# Nanobody mutations against a UPF0033 domain-containing protein

The target is a UPF0033 domain-containing protein from Pseudomonadota.

Target sequence: MSALTEELDLTLYGCPMHYIKAREAIKNIALEQDIKLLVNTGNAVTEMLNSLRQDGQHCEITTEDVLTTTILVRRKR

Starting nanobody, numbered sequentially: QVQLQESGGGLVQAGGSLRLSCAASERTDLIAAVGWFRQGPGKEREFAAAIISADDSTYYADSVKGRFTISRDNDKNTVYLQMNSLKPDDTAVYYCAARLGTPGRFSRDIPIDYYWGQGTQVTVSS

Modelled complex:
Amino acid sequence: MSALTEELDLTLYGCPMHYIKAREAIKNIALEQDIKLLVNTGNAVTEMLNSLRQDGQHCEITTEDVLTTTILVRRKR
Amino acid sequence: QVQLQESGGGLVQAGGSLRLSCAASERTDLIAAVGWFRQGPGKEREFAAAIISADDSTYYADSVKGRFTISRDNDKNTVYLQMNSLKPDDTAVYYCAARLGTPGRFSRDIPIDYYWGQGTQVTVSS
Repeated sequence: MSALTEELDLTLYGCPMHYIKAREAIKNIALEQDIKLLVNTGNAVTEMLNSLRQDGQHCEITTEDVLTTTILVRRKR
Repeated sequence: QVQLQESGGGLVQAGGSLRLSCAASERTDLIAAVGWFRQGPGKEREFAAAIISADDSTYYADSVKGRFTISRDNDKNTVYLQMNSLKPDDTAVYYCAARLGTPGRFSRDIPIDYYWGQGTQVTVSS
């Protein structure tokens, strides 16, 4: 299991707070480290991916559940 | 703990309408999303509609788009499913489910837990 990978549940936050919280969390991990973000399935996932990729981070969806999607983010910047 | 209770099911003729309700046992800021699911005779349970608590955005399964509308009462822990233009294929037990968020900056092993209602039967006659 990924004992070193932190998880952050952002599903209680709306735009733009979910993105602001994601950026804050990413700044608190080292370069090339990963964090998993839980985001409400739907538009919030698209918005998060677009914003974090524009920030220069590497992002991929690792789990798509009906109501909740997990995004794995590797800090590149 | 959150307990959900569905209501509003019944028998309706094809082309008719029904409005389902999903009431939470208590108001909670921890409900991140509410979804409606349905299970027809001999079928697996399938997603129908969802509403996101943070911004009231909604999304629907293709099979119900344009006919069903999910909404929420701002002052109550109640979510509605307005079902219009009902077809016999919509016959099912309808369940609501809530996903609770886990507030905090860091959390190991964040659970994706759903709390389910008991279901309400919708029967659409031809």

Every structure and binding outcome described here was computed rather than measured.

## The target's D9 and L67 surfaces

Trial 1 introduced R99K into the binder's CDR3, where arginine formed a salt bridge with target D9, hydrogen-bonded to target T11 and T68, and lay against target L67. Carrying R99K, the binder was predicted to bind about as well as the starting design, which remained the template. Lysine lost the hydrogen bonds but kept the salt bridge, suggesting that charge mattered more here.

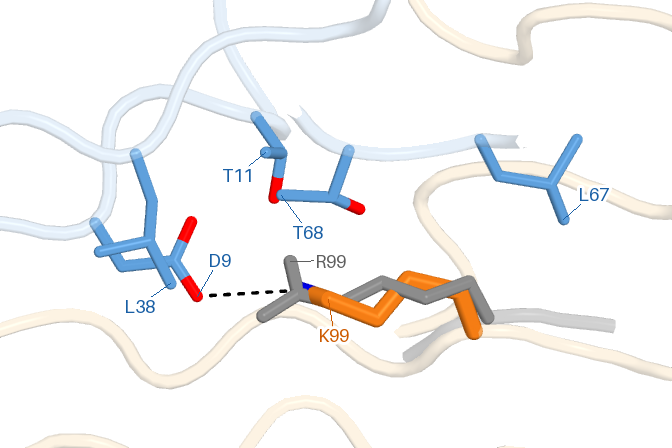
R99K near target D9, T11, L67 and T68, with the old side chain gray, the new one orange and target residues blue. Here and below, any dashes link polar atoms that lie close in one sampled model; only those that persist from model to model count as bonds in the text.

Trial 2 made G35F at a CDR1 glycine that only grazed target L67. The mutation amounted to a large downgrade in predicted binding. Phenylalanine reached target L67, but binder F37 and Y59 lost contact with target V66, perhaps because the ring displaced that loop.

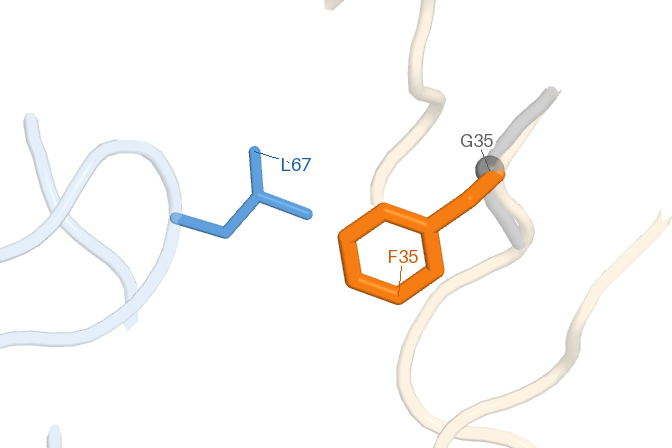
G35F beside target L67, with the old binder overlaid on the new pose.

Trial 3 placed A32Q in CDR1, where alanine rested on target T11. Judged against the template, A32Q conferred improved predicted binding and was carried forward. Glutamine kept that contact and hydrogen-bonded to target N40, T68 and the L67 backbone. Its longer side chain, ending in an amide that both donates and accepts hydrogen bonds, probably suited these polar groups.

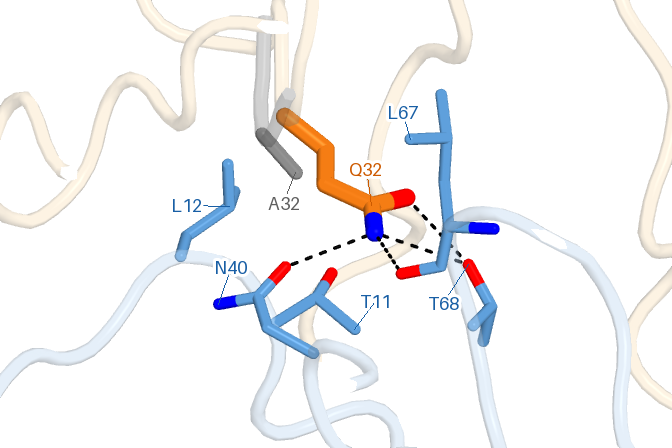
A32Q among target T11, N40, L67 and T68.

## CDR3 and its neighbors along the target's E6–D9 segment

Trial 4 combined F106Y/D109Q/I112W/Y114F in CDR3. Binder F106 made a backbone hydrogen bond with target E7, D109 lay near that like charge, I112 touched target D65 and T68, and Y114 hydrogen-bonded to target D65 while contacting L67. The variant's modelled binding fell far below the template's. Tryptophan reached target L38, while binder R99 exchanged target D9 for D65, suggesting a disruptive rearrangement.

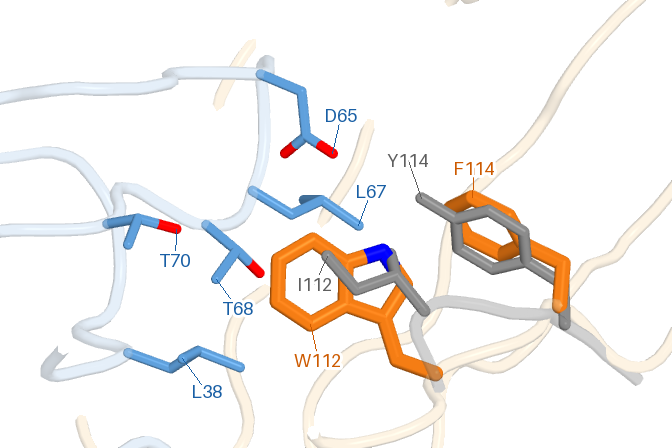
I112W/Y114F near target L38, D65, L67 and T68, with the old binder overlaid on the new pose.

Trial 5 tested I31L/Y59W/R105L. Binder I31 brushed target L12, Y59 in CDR2 touched target G42, and R105 formed a salt bridge with target E6 while lying against helix residue A25. Following these mutations, the binder was predicted to bind more weakly. Tryptophan added contacts with target T41 and L67, but these may not have offset the lost salt bridge.

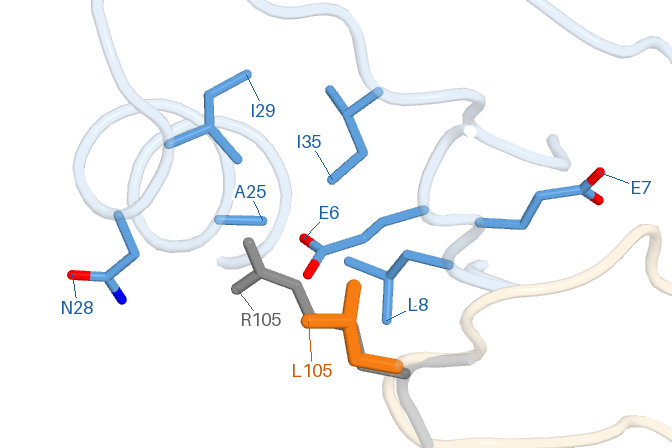
R105L near target E6, E7, L8 and A25.

Trial 6 reversed a charge with D109R, replacing the aspartate near target E7. With this mutation, the binder was expected to bind much as before, and the template was retained. Arginine settled against target E7 without a salt bridge, so the original repulsion was probably minor.

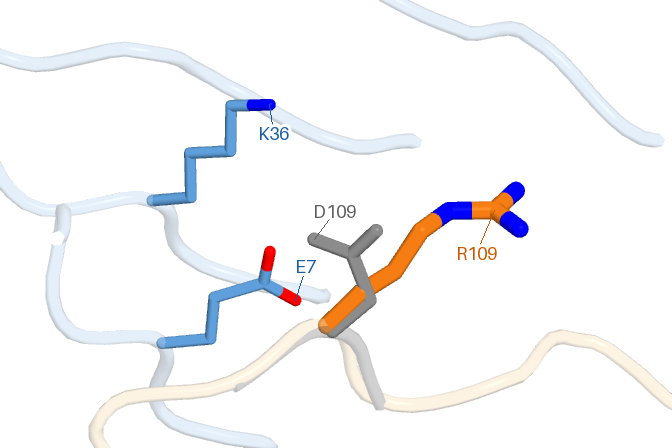
D109R beside target E7 and K36.

Trial 7 introduced Q32L/T102H/R105M/F106R. It altered the binder glutamine bonded to target N40 and T68, the arginine paired with target E6, and T102 and F106, whose backbones bonded to target D9 and E7, respectively. Carrying these mutations, the binder was predicted to bind far worse. No reliable pose emerged, though leucine and methionine could not have reproduced the polar side-chain bonds they replaced.

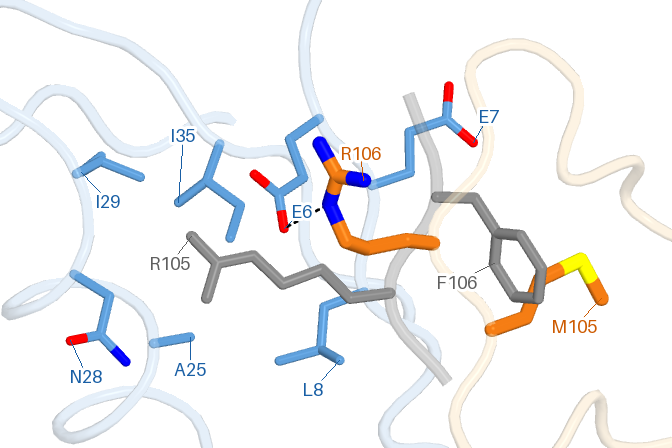
R105M/F106R near target E6, E7, L8 and A25.

Trial 8 made A54F/R99F/S107D/I110V. Binder A54 in CDR2 skimmed the target's T11–G14 loop, R99 paired with target D9, S107 grazed target L4–E6, and I110 lay across target E7–D9 and L38. The set represented a large downgrade in predicted binding, with no dependable pose. Removing a positive charge and adding a negative one near this acidic strand may have contributed.

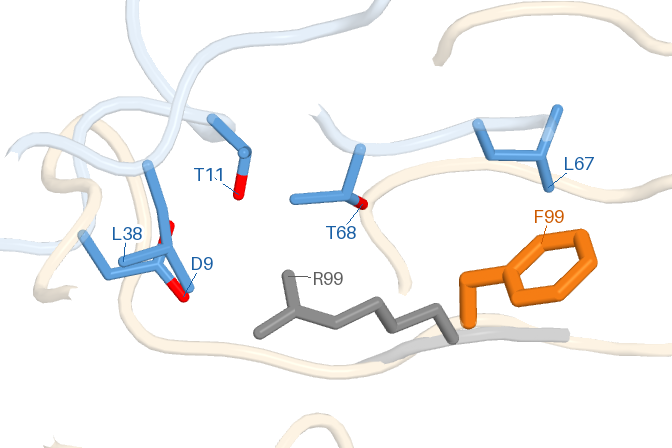
R99F near target D9, T11 and T68, with the variant overlaid on the earlier design's pose.

## The target's T11–G14 and D65–L67 loops and adjoining strands

Trial 9 combined Q32S/A54V/F106K/S107V, changing the binder's hydrogen-bonding glutamine, the lightly engaged A54 and S107, and the phenylalanine backbone-bonded to target E7. Relative to the template, the set conferred essentially no change in predicted binding and was not adopted. Serine lost the glutamine's hydrogen bonds, while V54 fitted against target L12, Y13 and G14. Loss and gain may have cancelled.

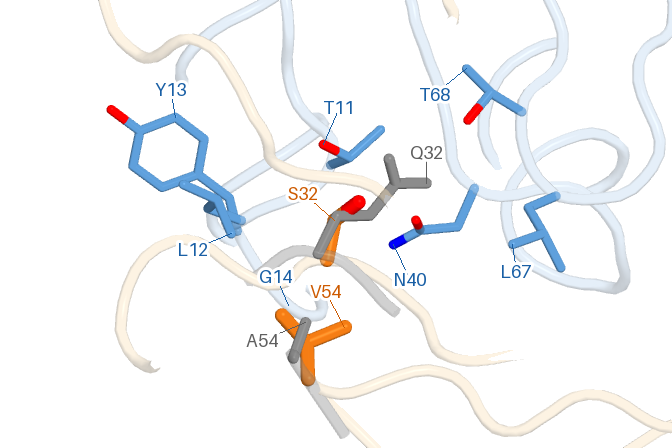
A54V/Q32S near target T11–G14, N40 and T68.

Trial 10 tested A33G/A54S/D109G/Y114E. The binder's alanines lightly touched target L67 and the T11–G14 loop, respectively, D109 lay near target E7, and Y114 engaged target D65 and L67. The variant's predicted binding greatly underperformed the template's. Its pose was uncertain, but glutamate beside target D65 could have been repelled, and the glycines could have loosened the binder's loops.

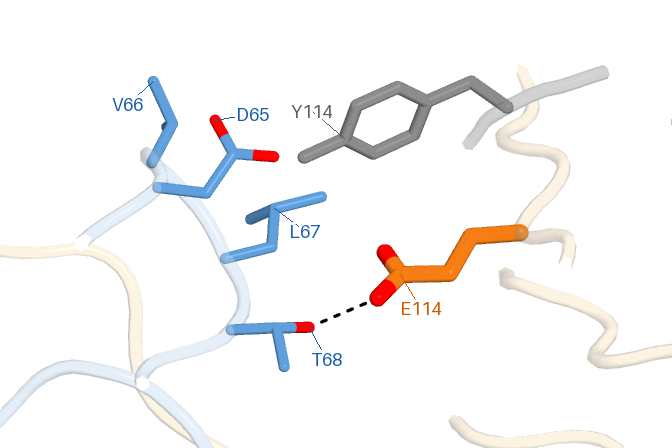
Y114E near target D65–T68.

Trial 11 introduced A50R/F106K/D109R. Binder A50 in CDR2 barely reached target L67, while F106 and D109 flanked target E7. Following these mutations, the binder was predicted to bind more strongly and became the template. R50 hydrogen-bonded to the target T41 backbone and lay against target L67, K106 preserved the backbone bond to target E7, and R109 touched that glutamate. Added positive charge plausibly suited the acidic surface. D109R alone had been neutral, pointing to the other mutations or the combination.

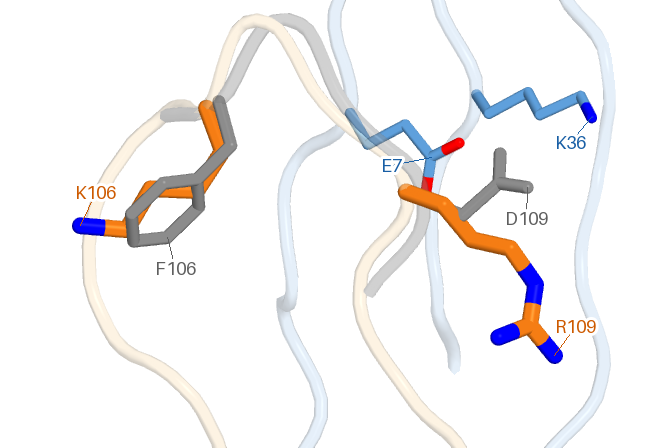
F106K/D109R near target E7 and K36.

Trial 12 made G101P/R109F/Y114F in CDR3. The glycine skimmed target D9, T11 and L12, the arginine touched target E7, and the tyrosine engaged target D65 and L67. Thus modified, the binder was expected to bind far less readily. No trustworthy pose was available to explain this, although proline may have distorted the loop.

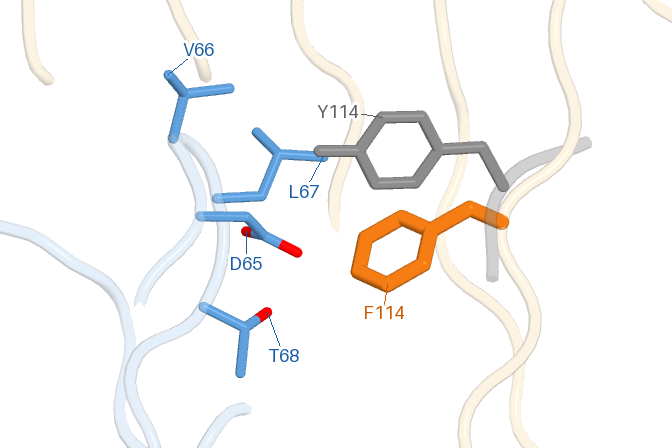
Y114F near target D65–T68.

Trial 13 combined A54V/G101A/R108Y/Y114F. Binder A54 and G101 sat loosely by target L12, R108 grazed target T5 and E7, and Y114 hydrogen-bonded to target D65. Carrying these mutations, the binder was predicted to bind better than the template, which it replaced. V54 covered target L12–G14, A101 met target L12, and F114 rested on target D65 and L67, while Y108 made little contact. Closer nonpolar packing around target L12 was a likely contributor, though no mutation was tested alone.

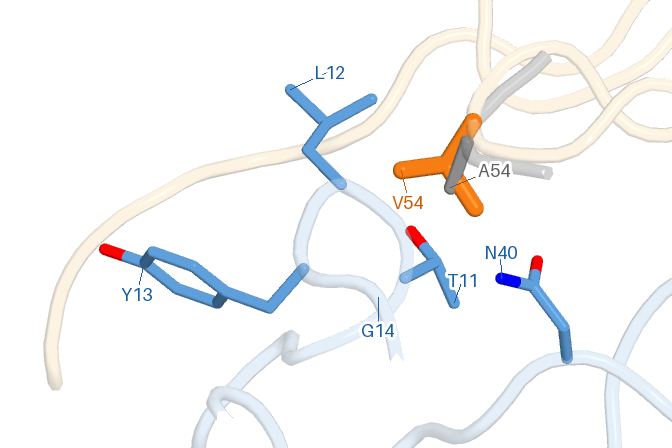
A54V beside target L12, Y13 and G14.

Trial 14 tested I52V/S107G/F114H. Binder I52 in CDR2 contacted target N40, S107 brushed target L4, and F114 lay on target D65 and L67. The set was a large downgrade in predicted binding. The pose could not be assigned confidently, but a shorter valine and a more polar histidine may have weakened packing.

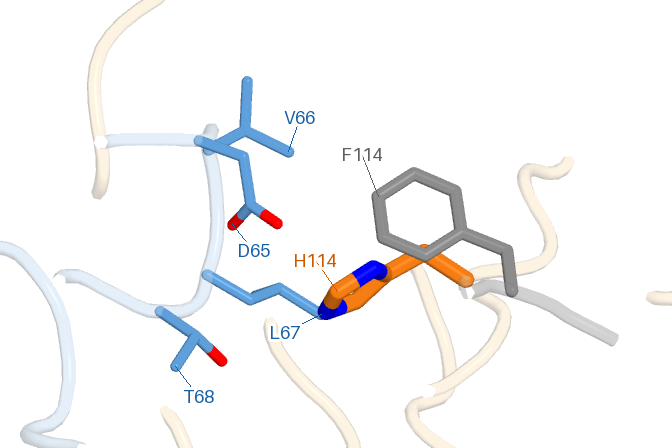
F114H near target D65–T68.

## The target's E7 strand and flanking contacts

Trial 15 introduced T102N/G104F/R105V/K106R. Binder T102 and K106 made backbone bonds to target D9 and E7, respectively, G104 skirted that strand, and R105 paired with target E6. Judged against the template, the set conferred greatly diminished predicted binding. N102 kept its backbone bond, R106 took over the salt bridge, and F104 found no stable contact. These contacts did not explain so large a decline.

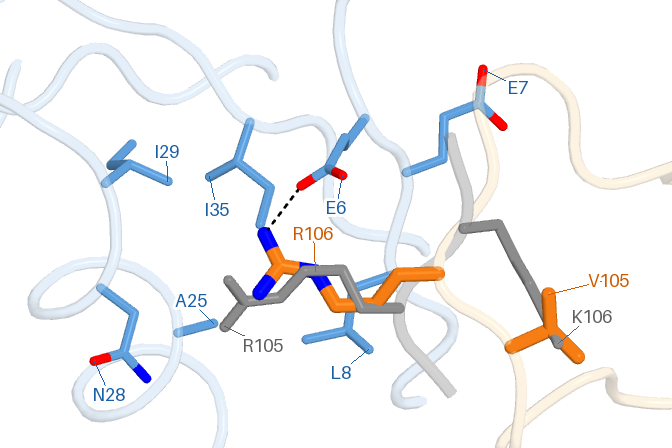
K106R/R105V near target E6, E7, L8 and A25.

Trial 16 made L30M/T102P/Y108L/I110L. Binder L30 and Y108 only brushed target L12 and E7, respectively, T102 bonded to target D9, and I110 covered target E7–D9 and L38 while backbone-bonded to E7. The variant's modelled binding lagged far behind the template's. L108 reached target L38, but P102 and L110 disengaged, and the salt bridges from binder R99 and R105 disappeared. Proline, which lacks a backbone NH, may have helped unseat CDR3.

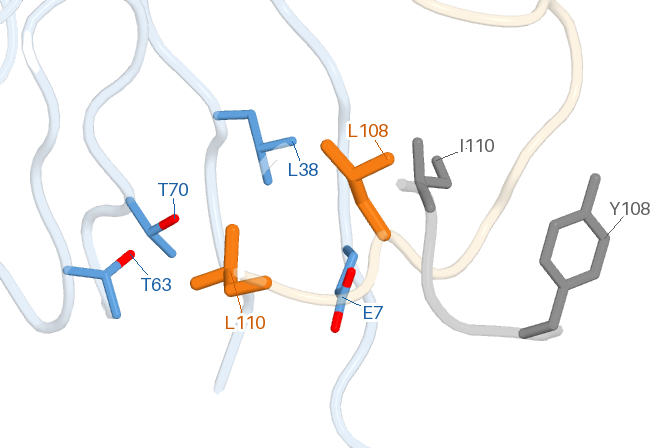
I110L/Y108L near target E7 and L38, with the old binder overlaid on the new pose.

Trial 17 combined Q32A/V54A/K106I/F114Y. Binder Q32 bonded to target N40, L67 and T68, V54 covered target L12–G14, K106 bonded to the target E7 backbone, and F114 lay on target D65 and L67. Following these mutations, the binder was predicted to bind more weakly. Y114 regained its hydrogen bond to target D65, but A32 kept only target T11, A54 kept only target Y13, and I106 lost the backbone bond. The decline was consistent with the benefit of glutamine isolated in trial 3.

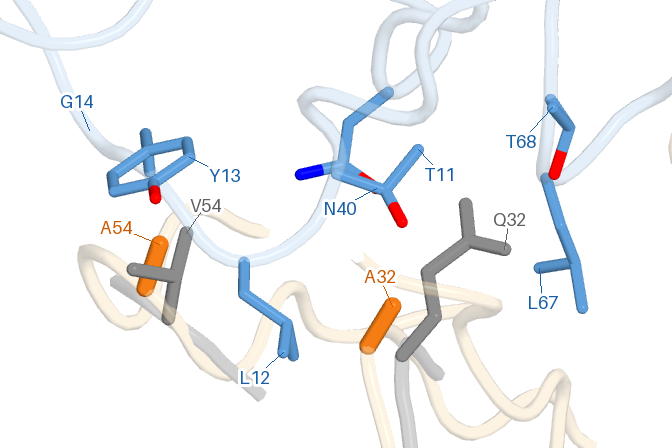
V54A/Q32A near target T11–G14, N40 and T68.

## The whole interface

The best design came from trial 13 and carried A32Q/A50R/A54V/G101A/F106K/R108Y/D109R/Y114F. It had a confidently modelled interface and was predicted to bind far better than the starting nanobody.

Final sequence: QVQLQESGGGLVQAGGSLRLSCAASERTDLIQAVGWFRQGPGKEREFAARIISVDDSTYYADSVKGRFTISRDNDKNTVYLQMNSLKPDDTAVYYCAARLATPGRKSYRIPIDFYWGQGTQVTVSS

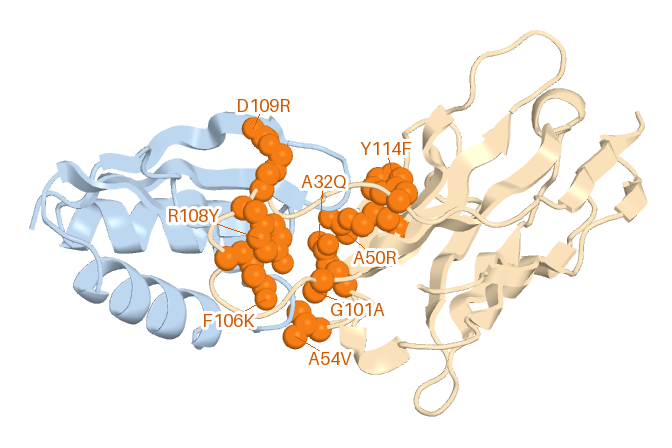
The final complex, with the target pale blue, the binder pale orange and side chains that differ from the start as orange spheres.

Along the target's acidic E6–D9 segment, the predictions favor positive side chains at binder positions 99 and 105, isoleucine at 110, and backbone hydrogen bonds from 102, 106 and 110. The best-supported single choice is glutamine at binder position 32, bridging target N40, T68 and the L67 backbone. Around target L12–G14, they favor compact nonpolar residues, namely binder V54 and A101. The target's D65–L67 loop suits binder F37 and F47 against V66, an aromatic ring at 114, and R50 reaching the target T41 and V66 backbones.

The predictions disfavor phenylalanine at binder position 35. Less certainly, because these mutations came in groups, they argue against proline at 101 or 102, nonpolar replacements for R99 or R105, substitutions at I110, and new acidic residues facing the target's carboxylates.